# A helical minibinder against YdeE

The site on YdeE, a predicted AraC-type transcriptional regulator from Bacteroidota, mixes aromatic and aliphatic side chains with acidic ones. A binder has to cover the greasy surface without stranding the nearby carboxylates away from water. Binding was never measured: all structures and outcomes here are computed predictions.

Target sequence: METFTLLGPVIRTTNQNGQAAHDIPALWQRFFAENLAAAIPGRVDNAIYCLYTDYETDHTGPYTTLLGCRVEAGTQAPAGMETRTVPAGQYHEIVAKGNLDSGIIYDAWVTIWQSDLPRAFTADFEVYGERAADPADAEVSIFVAVR

Starting design: MDELLEELFEIFGLDEEEQEEFRKKFEKIRKYAKEILKDNKPKDDPRFLSRFGFFLLSLWLLFQTPAEEKEVPEDDQKKVNDIMMKLLDAIVNQ

In silico complex, binder last:
């Protein structure tokens, strides 16, 4: 997979003590309620990306979450937003399919955490494109960086 | 909501079949929002926030897909976003 750039608001969170279970949904709600997607310049596709990166250690420590869009390289981030470059490399794709409300994304992450995947902990991301538009019958790709 | 949807269809240049398909998808999303809001969970509950986030995503994707497919000019994309936000407000405050 070649490098690409994501732009959007970021938060710092952790999976410990349920912190991410509050922080990440709150980021999603703010992103859409404030119409932040409309403020992202240079978008190259119509998908929303949820990026997990800047890991301190592994999935048990702090990390950054960015919610945003893919943009042209060199795009300047507006105030309150940041860019991250998703590095070139090997990515393992998991396709979560079904009712988003049933927790298919979380279930996919549980599977990843219990797996023997040789995770790089560089950048992992979820792609919400056209096939995610029906929350009752969604299809979301999750890409996990591997060594 | 019908007036906002008609304005949107004019911007997208949808034919009758495309309009009907959009209305069906919109109604599914609206019903999903109704179920979330009916649940009486605290608004700061992670489960409510997650469900409400998926509702917002679904609405956004419903609008952005035709905007891309019809190659809607940038000035008209601002109108689409405005209509989307008005429809969101109408759904939430119904």
């Amino acid at each position: 997979m070649e490098t690409f750039t994501l732009l959007g608001p970021v938060i710092r969170t952790t999976n410990q003590n349920g912190q991410a279970a509050h922080d990440i949904p709150a980021l999603w709600q703010r992103f859409f309620a404030e119409n932040l997607a409309a403020a992202i310049p240079g978008r190259v596709d119509n998908a929303i990306y949820c990026l997990y990166t800047d890991y301190e250690t592994d999935h048990t420590g702090p990390y950054t979450t960015l919610l945003g869009c893919r943009v042209e390289a060199g795009t300047q981030a507006p105030a309150g937003m940041e860019t991250r470059t998703v590095p070139a490399g090997q990515y393992h794709e998991i396709v979560a399919k079904g009712n988003l409300d049933s927790g298919i994304i979380y279930d996919a992450w549980v599977t990843i955490w219990q797996s023997d995947l040789p995770r790089a902990f560089t950048a992992d991301f979820e792609v919400y494109g056209e096939r995610a538009a029906d929350p009752a019958d969604a299809e979301v790709s999750i890409f996990v960086a591997v060594r | 909501m019908d007036e906002l949807l008609e304005e949107l269809f004019e911007i997208f240049g949808l034919d009758e079949e495309e309009q009907e398909e959009f209305r069906k998808k919109f109604e599914k999303i609206r019903k999903y929002a109704k179920e979330i809001l009916k649940d009486n969970k605290p608004k700061d509950d992670p489960r409510f926030l997650s469900r409400f986030g998926f509702f917002l995503l679904s609405l956004w994707l419903l609008f952005q897909t035709p905007a891309e497919e019809k190659e809607v000019p940038e000035d008209d994309q601002k109108k689409v976003n405005d209509i989307m936000m008005k429809l969101l407000d109408a759904i939430v405050n119904q």

The 94-residue binder meets the target mainly through helix 3, flanked by helices 2 and 4. Substitutions are always in the binder, and each mutant is made from, and compared with, the best design so far.

## 1. L56K/L57N/E68Y

This mutant is predicted to bind far less tightly than the starting design. Binder L57 originally sits among target W28, F32, I48 and Y128, with its neighbour L56 against F32, while binder E68 only grazes target N46. The mutant cannot be placed reliably. Putting polar groups on that hydrophobic patch is a likely cause, though the substitutions are not separated.

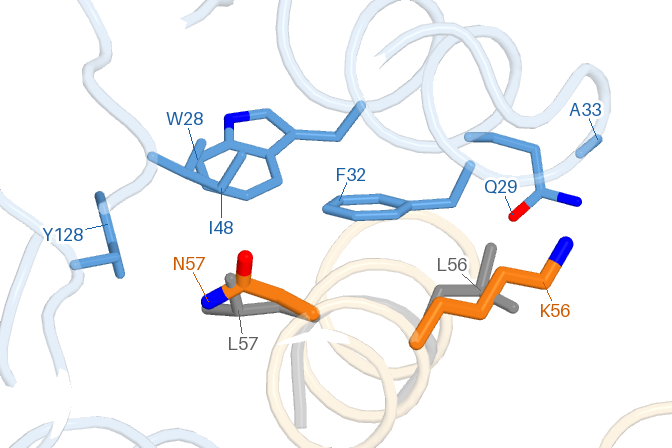
L57N and L56K near target W28, F32, I48 and Y128, with old side chains gray, new ones orange and target residues blue. The close-ups each come from a single predicted structure, whose polar contacts are dashed; the text follows the consensus of the predictions, so the two can differ.

## 2. R51N

The R51N substitution compromises predicted affinity. In helix 3, arginine forms a salt bridge with target D101. Asparagine still reaches D101, but with a neutral hydrogen bond, which is probably a poorer match for a carboxylate.

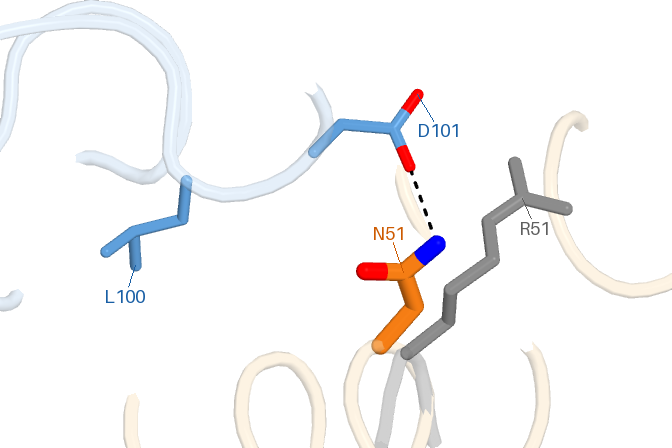
R51N beside target L100 and D101.

## 3. P46A/F52Y/L56I

P46A/F52Y/L56I seems to diminish modelled affinity sharply. At the start of helix 3, alanine gives up the proline's contact with target H22 and only brushes A21 and P25. Binder Y52 and I56 keep their predecessors' partners, target Q29 and F32. The contacts do not explain so large a loss.

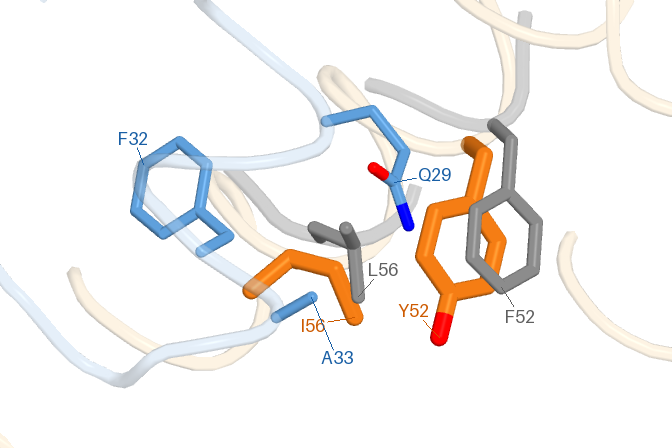
L56I and F52Y near target Q29, F32 and A33.

## 4. E68T

With E68T, the binder is predicted to hold the target much like the best design so far. Threonine turns a glancing contact with target N46 into a hydrogen bond, and binder R47 gains one to the backbone of target D101. These bonds may merely replace bonds to water. The substitution is not kept.

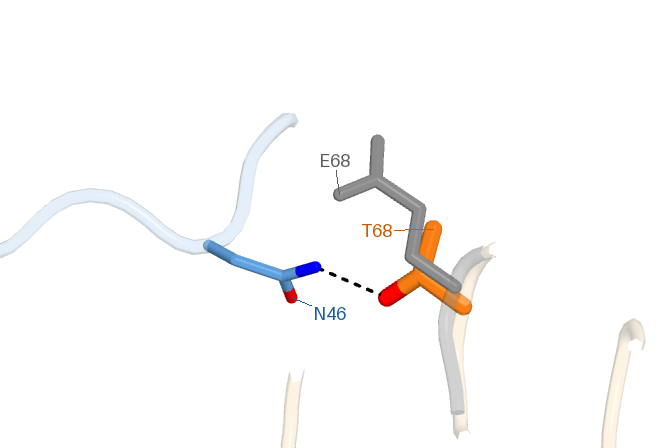
E68T beside target N46.

## 5. R51Q

For R51Q, we'd expect weaker binding than the best design so far. Glutamine is longer than asparagine, yet it too replaces the salt bridge to target D101 with a hydrogen bond. Extra reach apparently does not make an amide a stand-in for arginine.

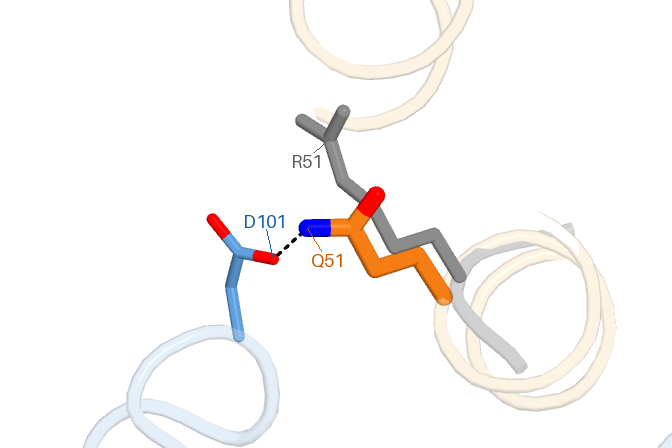
R51Q beside target D101.

## 6. L57K

The L57K mutant is predicted to bind much less tightly. Leucine fills the patch formed by target W28, F32, I48 and Y128, and with lysine no dependable binding arrangement emerges. Burying a charge there is presumably costly. This single substitution also suggests that losing L57 could suffice to explain mutant 1.

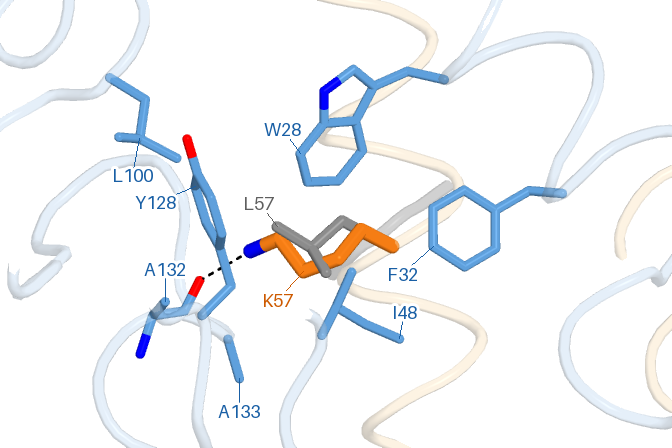
L57K among target W28, F32, I48 and Y128.

## 7. Y32D/E69R/M85R

These substitutions severely compromise predicted affinity. In helix 2, binder Y32 rests against target D101 and P135, whereas aspartate makes no lasting contact. In helix 4, R85 keeps little of the methionine's contact with target N35. Binder R69 replaces a like-charge approach to target E130 with a salt bridge, but the lost packing appears to outweigh any benefit.

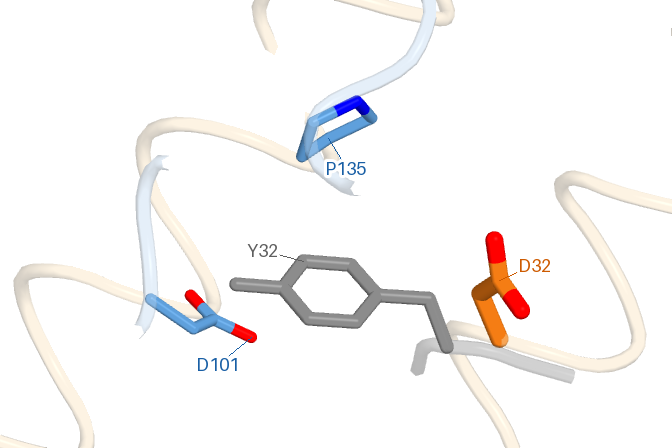
Y32D near target D101 and P135.

## 8. D44L/L61N/M85V

D44L/L61N/M85V seems to diminish modelled affinity greatly. Beforehand, binder L61 lies against target G129, A132 and A133, M85 meets target N35, and the loop residue D44 skims target H22. The mutant's position on the target is uncertain. An amide would suit L61's small, nonpolar neighbours poorly, but that substitution is not tested alone.

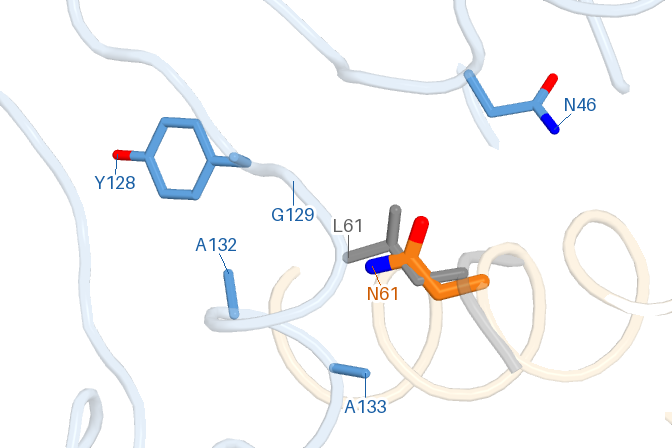
L61N near target Y128, G129, A132 and A133.

## 9. R51K/E69R/M84I

This combination is predicted to bind more loosely. Lysine preserves the salt bridge to target D101, binder R69 again pairs with target E130, and I84 loses the methionine's faint contact with target N35. The contacts offer no clear explanation. Arginine's broader guanidinium group may fit position 51 better, but the other substitutions could be responsible.

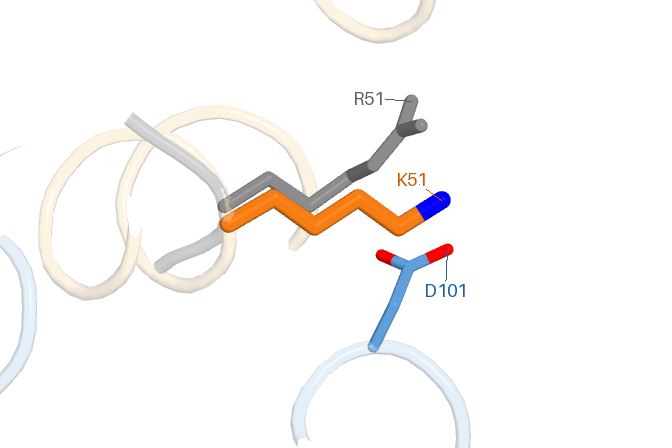
R51K beside target D101.

## 10. L49I

For L49I, we'd expect binding to weaken. Early in helix 3, leucine covers target P25, A26 and Q29, while isoleucine misses A26. Branching closer to the backbone may fit this stretch of target helix less well.

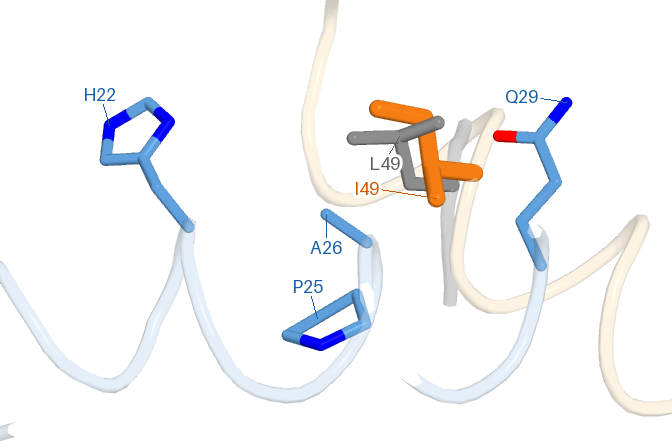
L49I near target P25, A26 and Q29.

## 11. P46K/L49A/Q64N

This mutant is predicted to bind less tightly than the best design so far. Binder K46 meets target A21 instead of H22, and the small A49 reaches only target P25, which binder S50 no longer touches. Binder N64 trades packing against target N46 for a backbone hydrogen bond. Thinner coverage around target P25 is a plausible cause.

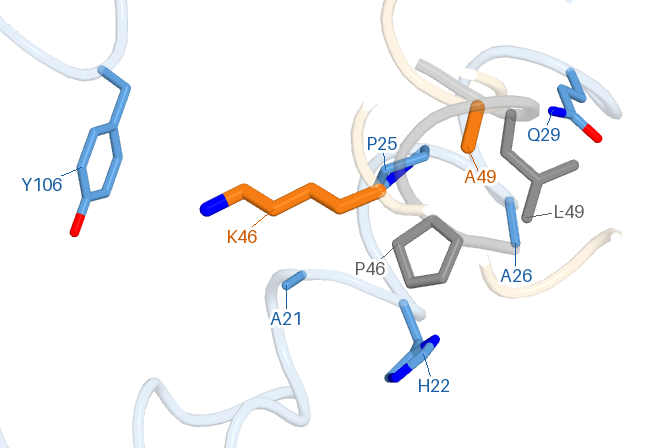
L49A and P46K near target A21, H22, P25, A26 and Q29.

## 12. N81Y

The N81Y substitution lowers predicted affinity. In helix 4, asparagine lightly touches target N35 and A38, and tyrosine only grazes N35. The ring finds no surface to bury, though such marginal contacts say little about why the design suffers.

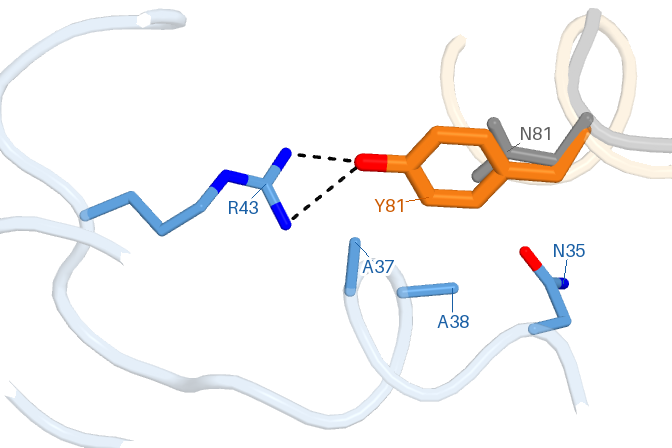
N81Y near target N35 and A38.

## 13. L49F

L49F seems to cut modelled affinity steeply. Phenylalanine keeps target P25 and Q29 but loses A26, and binder S50 loses its contact with P25. The contacts resemble those of L49I, so the larger penalty may come from a bulky ring disturbing how helix 3 sits.

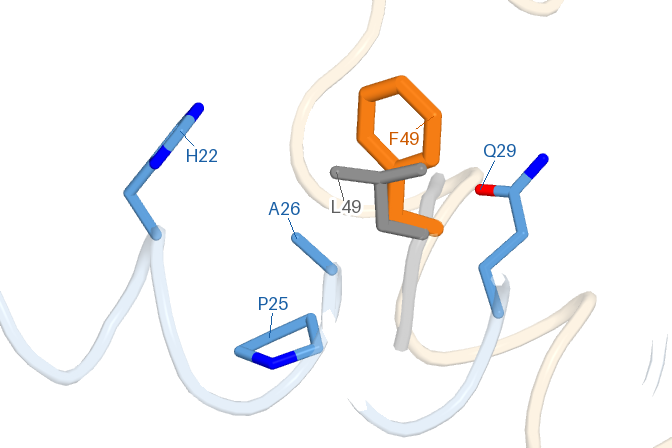
L49F near target P25, A26 and Q29.

## 14. F54R

With F54R, the binder is predicted to hold the target more tightly. In helix 3, phenylalanine touches target L100. Arginine keeps that contact and adds a salt bridge to target D101, already the partner of binder R51. Its aliphatic stem and charged tip seem well matched to a leucine beside an aspartate. This mutant becomes the best design so far.

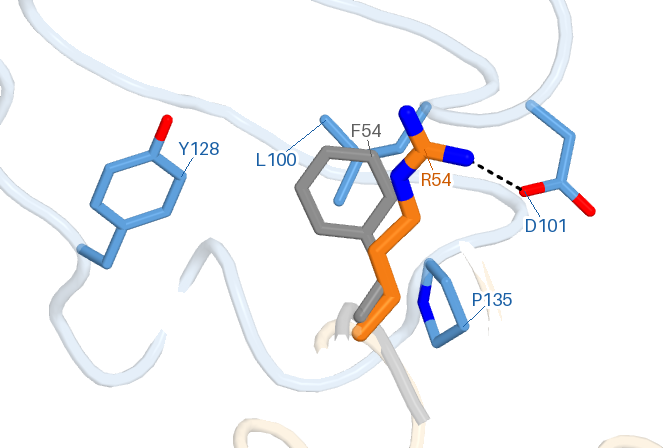
F54R beside target L100 and D101.

## 15. L49I/L56E/S58G

For this mutant, we'd expect stronger binding than with F54R alone. Binder I49 touches only target Q29, E56 still lies against target F32, and G58 gives up the serine's hydrogen bond to the backbone of target A133.

Elsewhere, binder K25 gains a salt bridge to target E130, R54 reaches target P135, and W60 gains target N46 while leaving F32. Binder K28 loses its salt bridge to target D134, and binder D44 its backbone hydrogen bond to target H22.

These scattered changes suggest that the binder settles slightly differently. No single substitution can be credited, and L49I was unfavorable alone in the starting design. All three are carried forward.

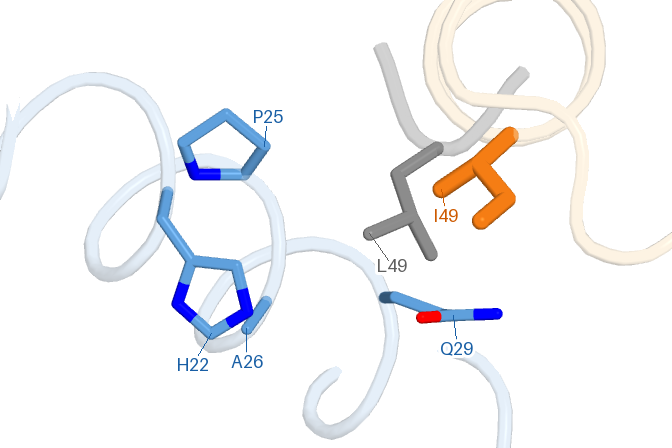
L49I near target H22, P25, A26 and Q29.

## 16. K28R/W60H/Q64H

This mutant is predicted to bind less tightly than the best design so far. Binder W60 spans target A37, A38, R43, N46 and I48. The smaller histidine retains only I48 and the hydrogen bond to the N46 backbone. Binder R28 adds a salt bridge to target D134, and H64 stays against target N46, adding a backbone hydrogen bond. Losing the indole's broad coverage is the likeliest cost.

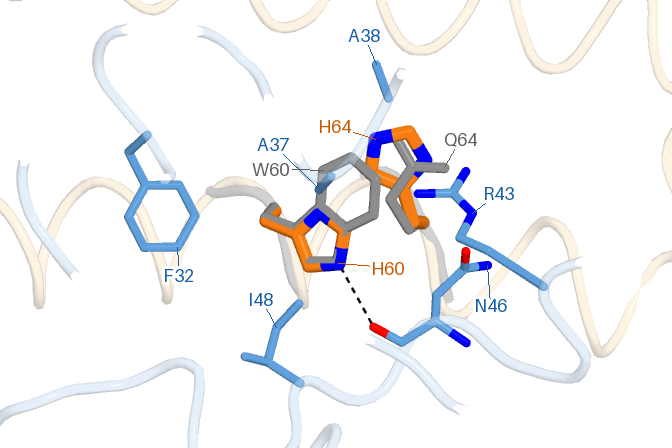
W60H and Q64H near target A37, A38, R43, N46 and I48.

## 17. K28R

On its own, K28R leaves predicted affinity about unchanged. In helix 2, lysine touches target D134, and arginine adds a salt bridge to it. An ion pair on a target loop may gain little over solvation by water. This mutant is not carried forward.

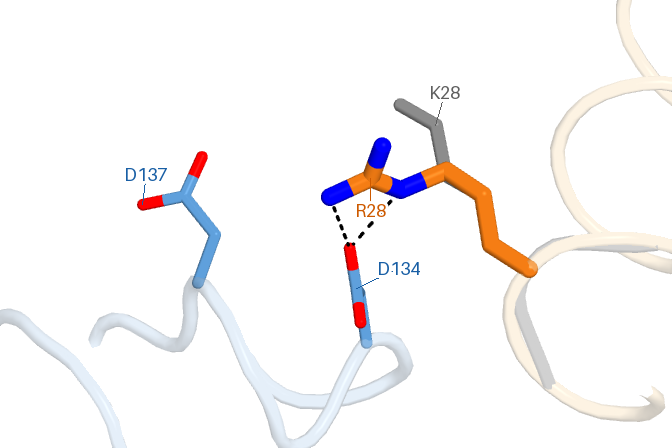
K28R near target D134 and D137.

## 18. K28R/Q64H/P66V

K28R/Q64H/P66V seems to enhance modelled affinity. Binder R28 again pairs with target D134, H64 lies against target N46 as glutamine did, and neither proline nor valine at position 66 makes a lasting target contact. Binder E68 no longer sits in a like-charge pairing with target D45.

Replacing a proline within helix 3 could relax its backbone, but P66V is never tested alone. K28R was neutral by itself, so the gain probably needs one or both of the others. All three are kept.

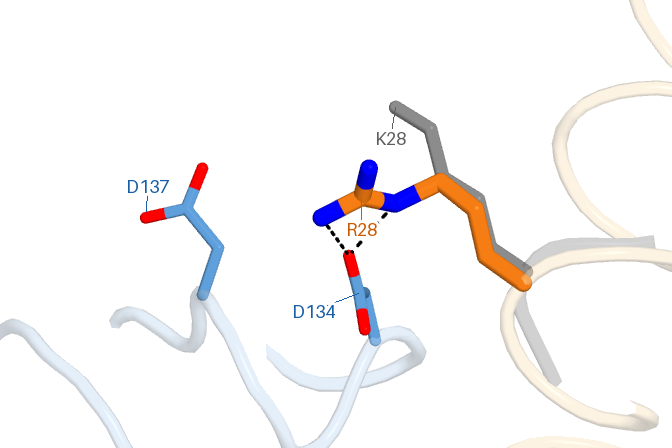
K28R beside target D134 and D137.

## The resulting design

Mutant 18 is the best overall, carrying K28R/L49I/F54R/L56E/S58G/Q64H/P66V. It is predicted to bind far better than the starting design, and its interface is modelled with confidence.

Final design: MDELLEELFEIFGLDEEEQEEFRKKFERIRKYAKEILKDNKPKDDPRFISRFGRFELGLWLLFHTVAEEKEVPEDDQKKVNDIMMKLLDAIVNQ

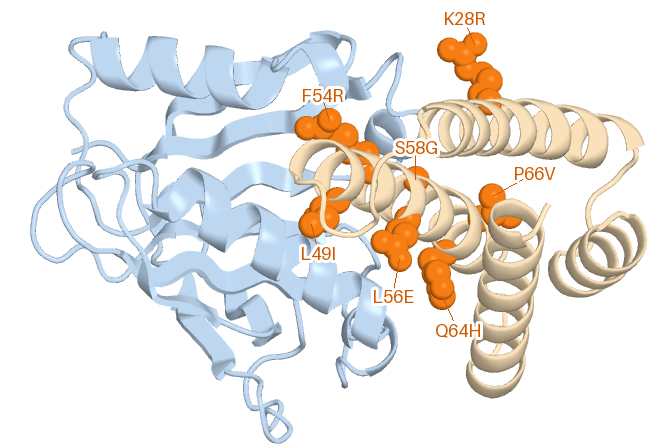
The final complex, with the target pale blue, the binder pale orange and side chains that differ from the start as orange spheres.

## What this target wants

The predictions favor a nonpolar core on helix 3. Binder L57 covers target W28, F32, I48 and Y128, and even a lone change to lysine there is very costly. Binder L61 against target A132 and A133, and the large W60 ring across target A37 to I48, also look worth keeping, although their replacements were tried only in combinations.

Around target D101, the predictions favor arginine at binder positions 51 and 54, with binder Y32 lying against target D101 and P135. Binder position 49 prefers an aliphatic side chain, while position 56 can accept glutamate, at least alongside L49I and S58G.

The changes to avoid are polar or charged residues at binder position 57, neutral amides at 51, and the aromatic rings tried at 49 and 81. Extra hydrogen bonds or salt bridges to target N46, E130 or D134 do not reliably raise predicted affinity. The clearest single gain comes from adding a complementary charge while preserving the nonpolar contact beside it.